User: The site on bacterial redox-active disulfide protein 2 mixes greasy side chains with positive charges and loop backbone. How can an antibody cover the first while satisfying the rest?

Target: MEIKILGSGCKNCVNLAANAKEALDNLGVNGEIIKVTDFKEIASYGVMRTPGLVVDGKVVSSGKVLTAKEIAEIIKK

Starting antibody Fv: VH: EVQLQQSGTVLARPGTSVKMSCKASGYTFTEYFIHWVKQRPGQGLEWIGSIVPANGNTNYKQKFKGKAKLTAVTSASTAYMEVNSLTNEDSAVYYCTRGRFNGPLDYWGQGTLVTVSA VL: DIQMTQTTSSLSASLGDRVTIGCRASQDIDDELNWYQQKPDGAVRLLIYYASKLQSGVPSRFSGSGSGTHFSLTISNLEQEDIGTYFCHQTYDTTWTFGSGTKLEIK

This is the structural model for those sequences.
């Protein structure tokens, strides 16, 4: 599965990425975490706030640092 | 050096439309949202919506959906707002301003005064 | 929508005074709060962003503080050019809202 972190590399973006990795590890799921830092590319997802979380091409949150548990619940669906 | 130059005062009749412009200079136009803000006489500031100039994507405050239309022409570094079906409630100064994601509105145009009267 | 409340609609002060303008959010907005000055001629400029950061080119007599739901803008050593209306603004939500404004007059 593919997880994208939308944001310019701020602390919240780093934290969200770490939480996403923890969620994948806790579930035993193989997945790639991709950081998207380009303004034009981030905006193309329709978000106005960063960090954004994209799971398999779908924006699942923006402007929040979801916990590993919250991300794991989203991934299980 | 960042500037947002807005089009001039509009005197309009009820039921017509107005399209105003916001020409950006001094920065890379496609690297910022353009936002629009309304201020009625003696009133505060009201956010209308925003546009991503690079791809034309828009986000509107609910009350302005269908009332305002935001567009941009990247080759001209210019954003536009059209307000349709004008009434007295649309008489206001309209500002364009720029911003990024969680950031502030750091540079503002001078405003376009729209007066709607019979 | 998040309501932004500026309970003081106008205030009058003397040159050289220290003035504080308050702003309250209807919910926790962390530090996603900005301050703008609107001059009498209508010109608007950013003063403070992320509650406390001073915008480039803005005099250091302007300062901001607060987080969560209570915020303030302080103007020290008030000058004639500080006449205008001051608005707070939240960018926490996807729908942005401004306070109703506080008009500052010089005696």
């Amino acid at each position: 599965m593919e997880i994208k972190i939308l944001g310019s590399g701020c602390k919240n973006c780093v934290n969200l990425a770490a939480n996403a990795k923890e969620a994948l590890d806790n579930l035993g799921v193989n997945g790639e975490i991709i950081k998207v830092t380009d303004f034009k590319e981030i905006a193309s997802y329709g978000v106005m706030r960063t960090p954004g979380l994209v799971v398999d091409g779908k924006v699942v949150s923006s402007g929040k640092v979801l916990t590993a548990k919250e991300i794991a619940e989203i991934i299980k669906k | 050096e960042v500037q947002l130059q807005q089009s001039g005062t509009v005197l309009a009749r009820p039921g017509t439309s107005v399209k105003m412009s916001c020409k950006a200079s001094g920065y890379t136009f496609t690297e910022y949202f353009i936002h629009w803000v309304k201020q009625r006489p003696g009133q505060g500031l009201e956010w209308i919506g925003s546009i991503v100039p690079a791809n034309g994507n828009t986000n509107y405050k609910q009350k302005f959906k269908g009332k305002a239309k935001l567009t941009a022409v990247t080759s001209a570094s210019t954003a536009y707002m059209e307000v349709n079906s004008l009434t007295n409630e649309d008489s206001a100064v309209y500002y364009c301003t720029r911003g990024r994601f969680n950031g502030p509105l750091d540079y503002w145009g001078q405003g376009t005064l729209v007066t709607v009267s019979a | 929508d998040i309501q932004m409340t500026q309970t003081t609609s106008s205030l009058s002060a003397s040159l050289g005074d220290r003035v504080t303008i308050g702003c309250r959010a209807s919910q926790d907005i962390d530090d996603e709060l900005n301050w703008y000055q609107q001059k009498p001629d209508g010109a608007v400029r950013l003063l403070i962003y992320y509650a406390s950061k001073l915008q480039s080119g803005v005099p250091s007599r302007f300062s901001g503080s607060g987080s969560g739901t209570h915020f303030s803008l302080t103007i020290s050593n008030l000058e004639q050019e500080d006449i205008g209306t001051y608005f707070c603004h939240q960018t926490y939500d996807t729908t942005w809202t401004f306070g109703s404004g506080t008009k500052l007059e010089i005696k």

Advisor: Numbering runs sequentially along each chain, and all structures and binding outcomes here are computed, not measured. Initially, heavy-chain F101 lies against the target's helical F39, I42 and A43 and its loop from V47 to T50. Heavy-chain F33, W47 and N59 and light-chain W96 surround target M48, while the light chain makes polar contacts with target R49.

User: What about heavy-chain R100G + N102R, in CDR-H3? R100 grazes target F39; N102 rests on target R49 and hydrogen-bonds to the T50 backbone.

Advisor: The modelled interface deteriorates sharply, and the start remains the incumbent. No reliable pose emerges. Glycine may loosen the loop, and arginine may repel target R49.

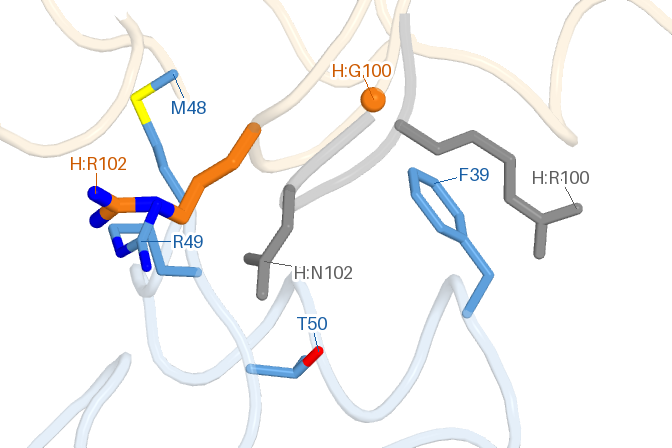
Heavy-chain R100G + N102R overlaid on the earlier pose near target F39, R49 and T50, with old side chains gray, new ones orange and target residues blue. Dashes in these pictures mark polar contacts in a single prediction; the text counts only contacts that most of the models share.

User: And heavy-chain N55S + R100Y + F101S + N102S? N55, in CDR-H2, brushes target A43 and S44; the others hold the CDR-H3 contacts just described.

Advisor: This variant is predicted to bind far worse and is dropped. Its placement is uncertain, but serine probably cannot replace the broad hydrophobic surface of heavy-chain F101.

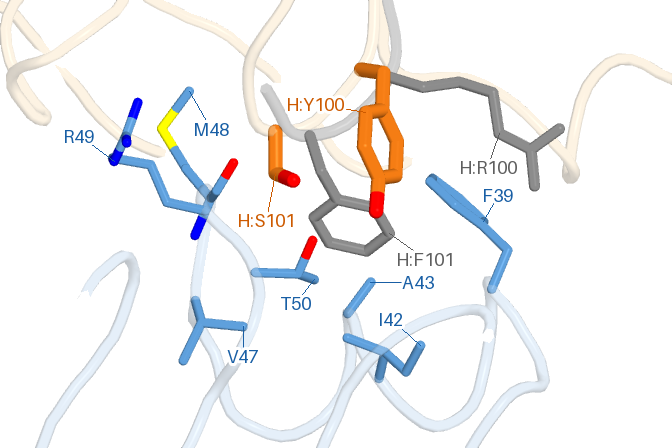
Heavy-chain F101S + R100Y overlaid on the earlier pose beside target F39, I42 and M48.

User: Consider heavy-chain N102Q + light-chain T91Q. The asparagine bonds to target T50, and the CDR-L3 threonine's backbone bonds to target R49.

Advisor: The pair is predicted to diminish binding, so the start stays. Light-chain Q91 keeps its backbone bond, but heavy-chain Q102 only skims R49 and T50, and light-chain W96 leaves target M48. Glutamine's extra carbon may misplace the amide that reached T50.

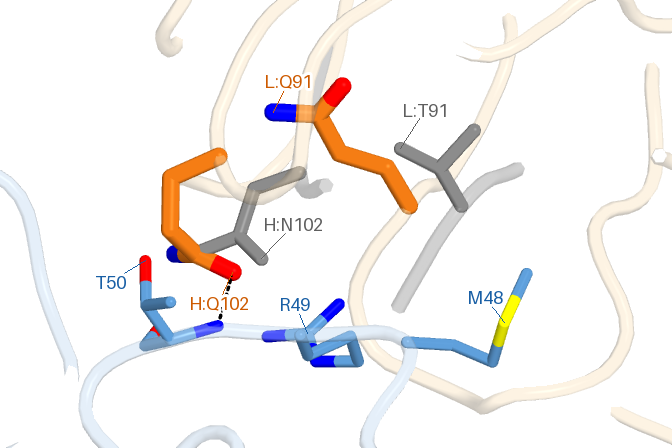
Heavy-chain N102Q + light-chain T91Q beside target M48, R49 and T50.

User: How about heavy-chain N57L + light-chain E32A? N57, in CDR-H2, grazes target A43 and S44; E32, in CDR-L1, forms a salt bridge with target R49.

Advisor: The modelled interface improves, making this the incumbent. Heavy-chain L57 settles against target G46, while light-chain A32 hardly reaches R49. Leucine plausibly covers backbone that glycine leaves exposed. The salt bridge appears dispensable, though neither change is isolated.

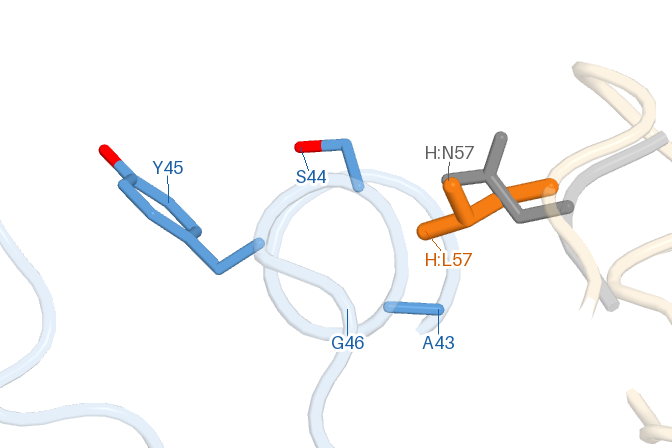
Heavy-chain N57L beside target A43, S44, Y45 and G46.

User: What happens with heavy-chain F101I + light-chain W96Y? F101 spans the target's helix and loop, and W96, in CDR-L3, lies against target M48.

Advisor: They are predicted to destabilize the complex severely and are discarded. With no trustworthy pose, one can only infer that branched isoleucine may fit poorly where a flat ring lay.

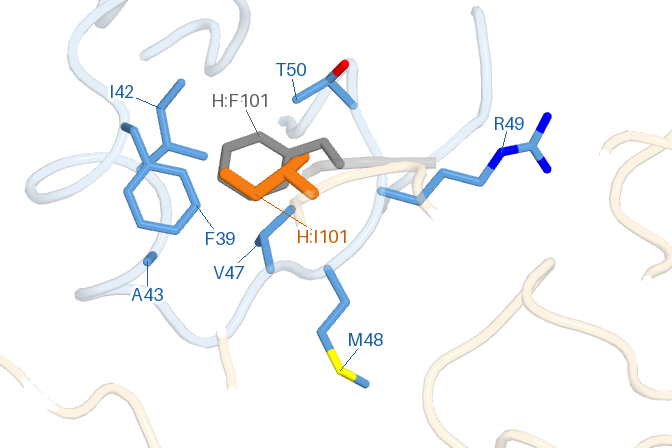
Heavy-chain F101I among target F39, I42, A43 and M48.

User: Take heavy-chain L57N + R100G + light-chain Y92L + W96R. The old residues contact target G46, F39, R49 and M48, respectively, with CDR-L3's Y92 using its backbone.

Advisor: The variant is predicted to bind much worse, so the incumbent holds. No clear pose forms. It undoes the leucine, removes the side chain against target F39 and introduces a positive charge near target R49; any could contribute.

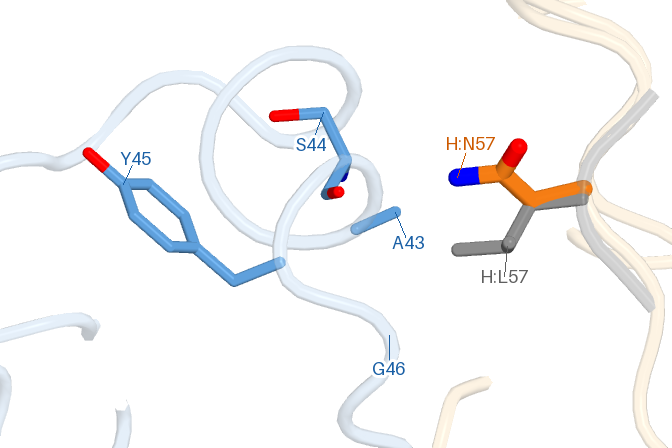
Heavy-chain L57N overlaid on the earlier pose near target A43, S44 and G46.

User: And heavy-chain S50F + light-chain T91I? S50, in CDR-H2, just reaches target M48, and T91 now only brushes target R49.

Advisor: Predicted binding falls steeply, and neither is kept. The model finds no dependable arrangement. Phenylalanine may crowd the space that M48 occupies.

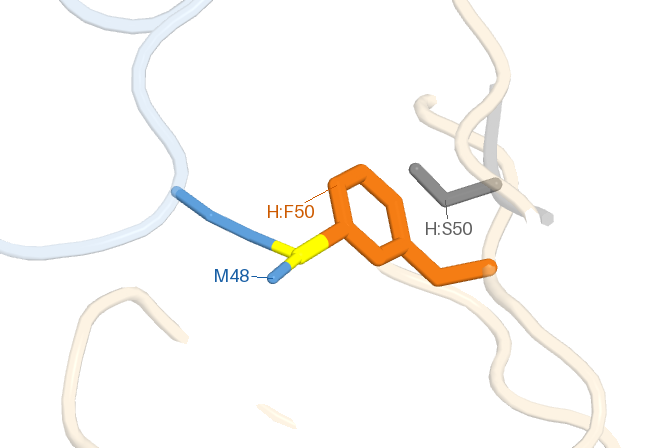
Heavy-chain S50F beside target M48.

User: What of heavy-chain E31P + L57A? E31, in CDR-H1, grazes target F39, and L57 covers target G46.

Advisor: These are predicted to be very harmful and are set aside. The pose is unresolved. Proline could distort CDR-H1, while alanine probably gives up the leucine's packing.

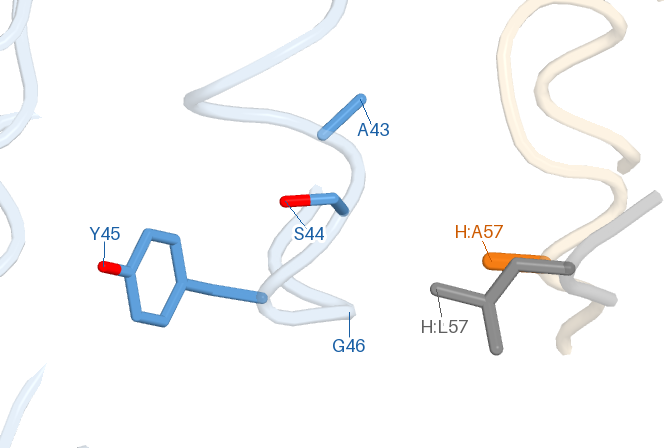
Heavy-chain L57A overlaid on the earlier pose near target S44 and G46.

User: Suppose heavy-chain F33L + F101Y. F33, in CDR-H1, presses on target F39 and M48, and F101 bridges the target's helix and loop.

Advisor: The pair is predicted to be harmless but no better, leaving the incumbent in place. Heavy-chain L33 retains F39, and L57 picks up M48. Heavy-chain Y101 keeps most of the ring's packing and hydrogen-bonds to the target's V47 backbone. Light-chain D93 gains a backbone bond to target R49, but heavy-chain N102 loses its bond to target T50. Gains and losses may cancel.

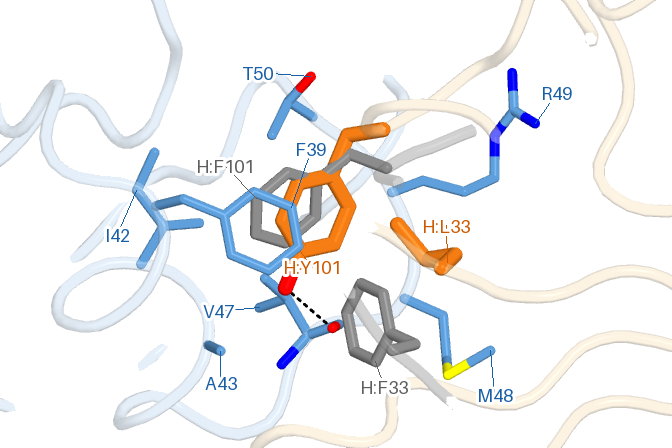
Heavy-chain F33L + F101Y beside target F39, V47 and M48.

User: How does heavy-chain E31S + F33L + A54W + T58F fare? E31 skims target F39, and F33 contacts F39 and M48. In CDR-H2, A54 meets target K40, while T58 has no consistent contact.

Advisor: This set is predicted to boost binding and becomes the incumbent. Heavy-chain W54 spreads across target K40, A43 and S44, L33 stays on F39, and S31 and F58 make only glancing contacts. Heavy-chain V52 gains F39 and L57 gains M48, while light-chain T94 bonds through its backbone to target R49. Tryptophan's broad face may suit lysine's hydrocarbon stem, but the credit cannot be divided.

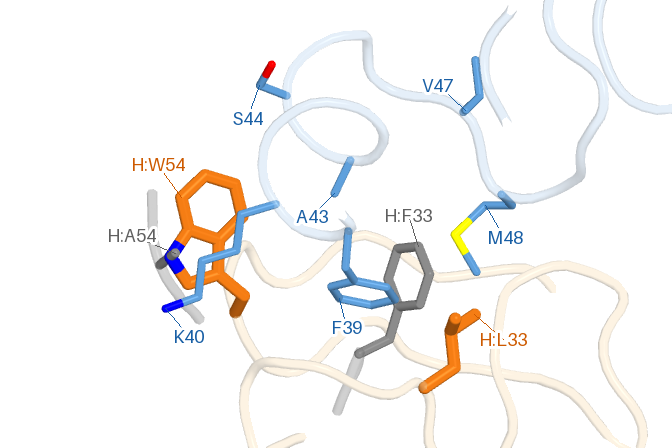
Heavy-chain F33L + A54W near target F39, K40, A43 and S44.

User: What about heavy-chain L105F + light-chain W96Q? L105, in CDR-H3, has no lasting target contact, and W96 now leans on target R49.

Advisor: Together they are predicted to stabilize the complex, and both carry forward. Heavy-chain F105 remains off the target, and light-chain Q96 only grazes R49. Yet the light-chain T91 and Y92 backbones bond to R49 again, and light-chain D31 forms a salt bridge with target K11. Heavy-chain W54 releases target A43 and S44, and F101 releases R49. Removing the bulky indole may let the light chain reseat.

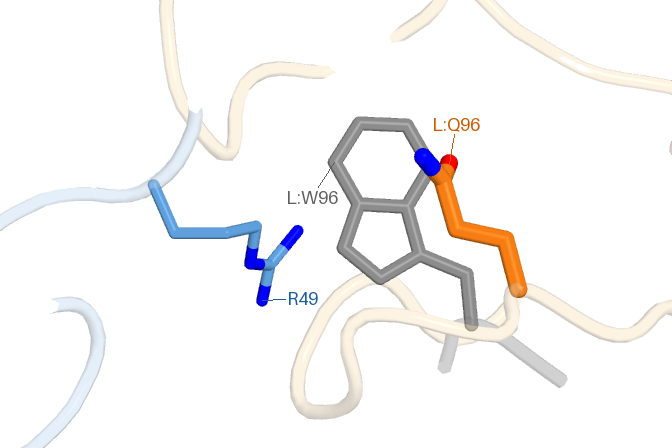
Light-chain W96Q beside target R49.

User: And heavy-chain L33R + light-chain D93G? L33 sits on target F39, while D93, in CDR-L3, brushes target R49.

Advisor: The modelled interface deteriorates badly, so both are rejected. Heavy-chain R33 lies against target M48 and bonds to its backbone, and light-chain G93's backbone bonds to R49. However, position 33 loses F39, and light-chain D31 loses its bridge to target K11. The new bonds probably cannot repay placing a charge in a greasy patch.

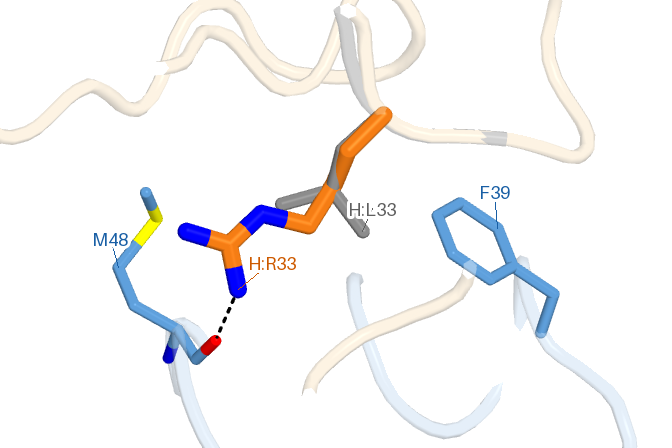
Heavy-chain L33R beside target F39 and M48.

User: Consider heavy-chain S31Y + F101W. S31 lightly touches target F39 and K40; F101 contacts target F39, I42, A43, M48 and T50.

Advisor: The variant is predicted to bind far worse, and the incumbent stands. Heavy-chain W101 keeps the same partners and Y31 rests on K40, but heavy-chain T30 loses its hydrogen bond to that lysine. These contacts hardly explain so large a drop.

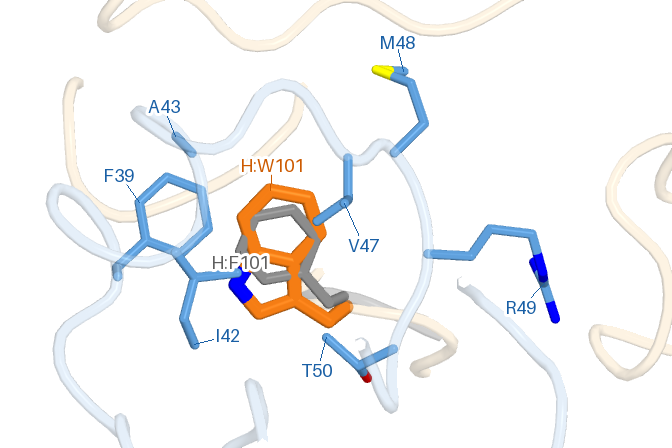
Heavy-chain F101W among target F39, I42, A43, M48 and T50.

User: What follows from heavy-chain T30W + S31Y + V52Y + W54Q? T30, in CDR-H1, bonds to target K40, which S31 grazes and W54 covers. V52 nestles against target F39 and M48.

Advisor: They are predicted to diminish binding drastically, and none is retained. No convincing pose appears. The added rings may overcrowd this edge while K40 loses its established partners.

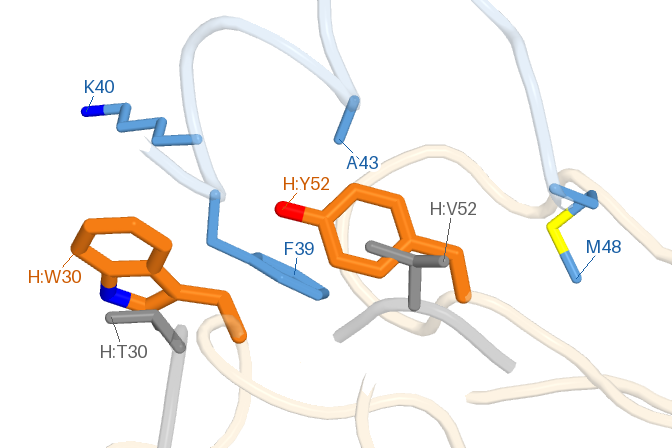
Heavy-chain T30W + V52Y near target F39, K40, A43 and M48.

User: And heavy-chain T30E + L57Y + light-chain D31Q + Y92D? T30 bonds to target K40, and L57 covers target G46 and M48. D31, in CDR-L1, pairs with target K11, and Y92's backbone bonds to target R49.

Advisor: This combination is predicted to be harmful and is not adopted. Heavy-chain E30 forms a salt bridge with K40, W54 regains target A43 and S44, and light-chain D92 preserves the backbone bond. But heavy-chain Y57 misses M48, and light-chain Q31 abandons K11. Those losses likely outweigh the gains.

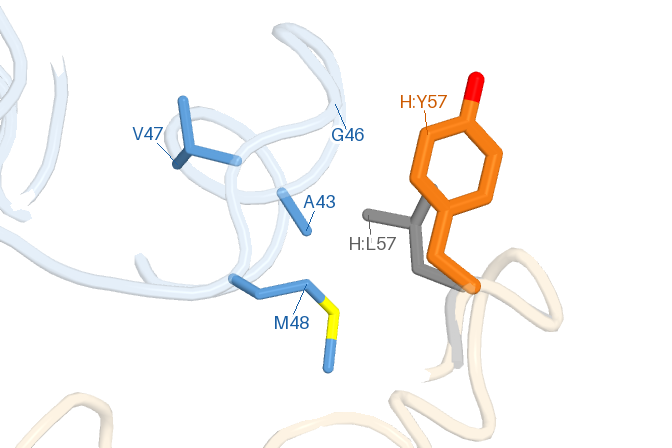
Heavy-chain L57Y beside target G46, V47 and M48.

User: Which design is best overall?

Advisor: It carries heavy-chain E31S + F33L + A54W + N57L + T58F + L105F and light-chain E32A + W96Q. It is predicted to bind far better than the start, with a confidently modelled interface.

Final design: VH: EVQLQQSGTVLARPGTSVKMSCKASGYTFTSYLIHWVKQRPGQGLEWIGSIVPWNGLFNYKQKFKGKAKLTAVTSASTAYMEVNSLTNEDSAVYYCTRGRFNGPFDYWGQGTLVTVSA VL: DIQMTQTTSSLSASLGDRVTIGCRASQDIDDALNWYQQKPDGAVRLLIYYASKLQSGVPSRFSGSGSGTHFSLTISNLEQEDIGTYFCHQTYDTTQTFGSGTKLEIK

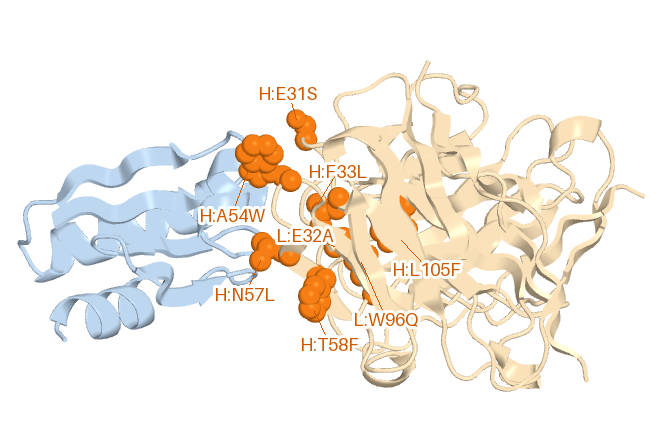
The whole final complex, with the target pale blue, the binder pale orange and side chains differing from the start as orange spheres.

User: So what does this target want?

Advisor: The predictions favor hydrophobic cover over target F39 and M48. That means phenylalanine, or possibly tyrosine, at heavy-chain 101, supported by L33, V52 and L57, with R100 against F39 and N59 against M48.

Polar contacts ring that core. Heavy-chain N102 and N55 bond to the backbones of target T50 and A43, respectively. Target K40 takes a bond from heavy-chain T30 and packing from W54. Light-chain D30 and D31 supply negative charge for target K11, while the light-chain 91 and 92 backbones hold target R49, which seems not to need a salt bridge.

The predictions disfavor variants that shrink or enlarge heavy-chain 101 substantially, replace N102, put charge at heavy-chain 33, add rings at heavy-chain 31, 50 or 52, or give up the pairing with target K11. Since changes always come in groups, each preference remains an inference.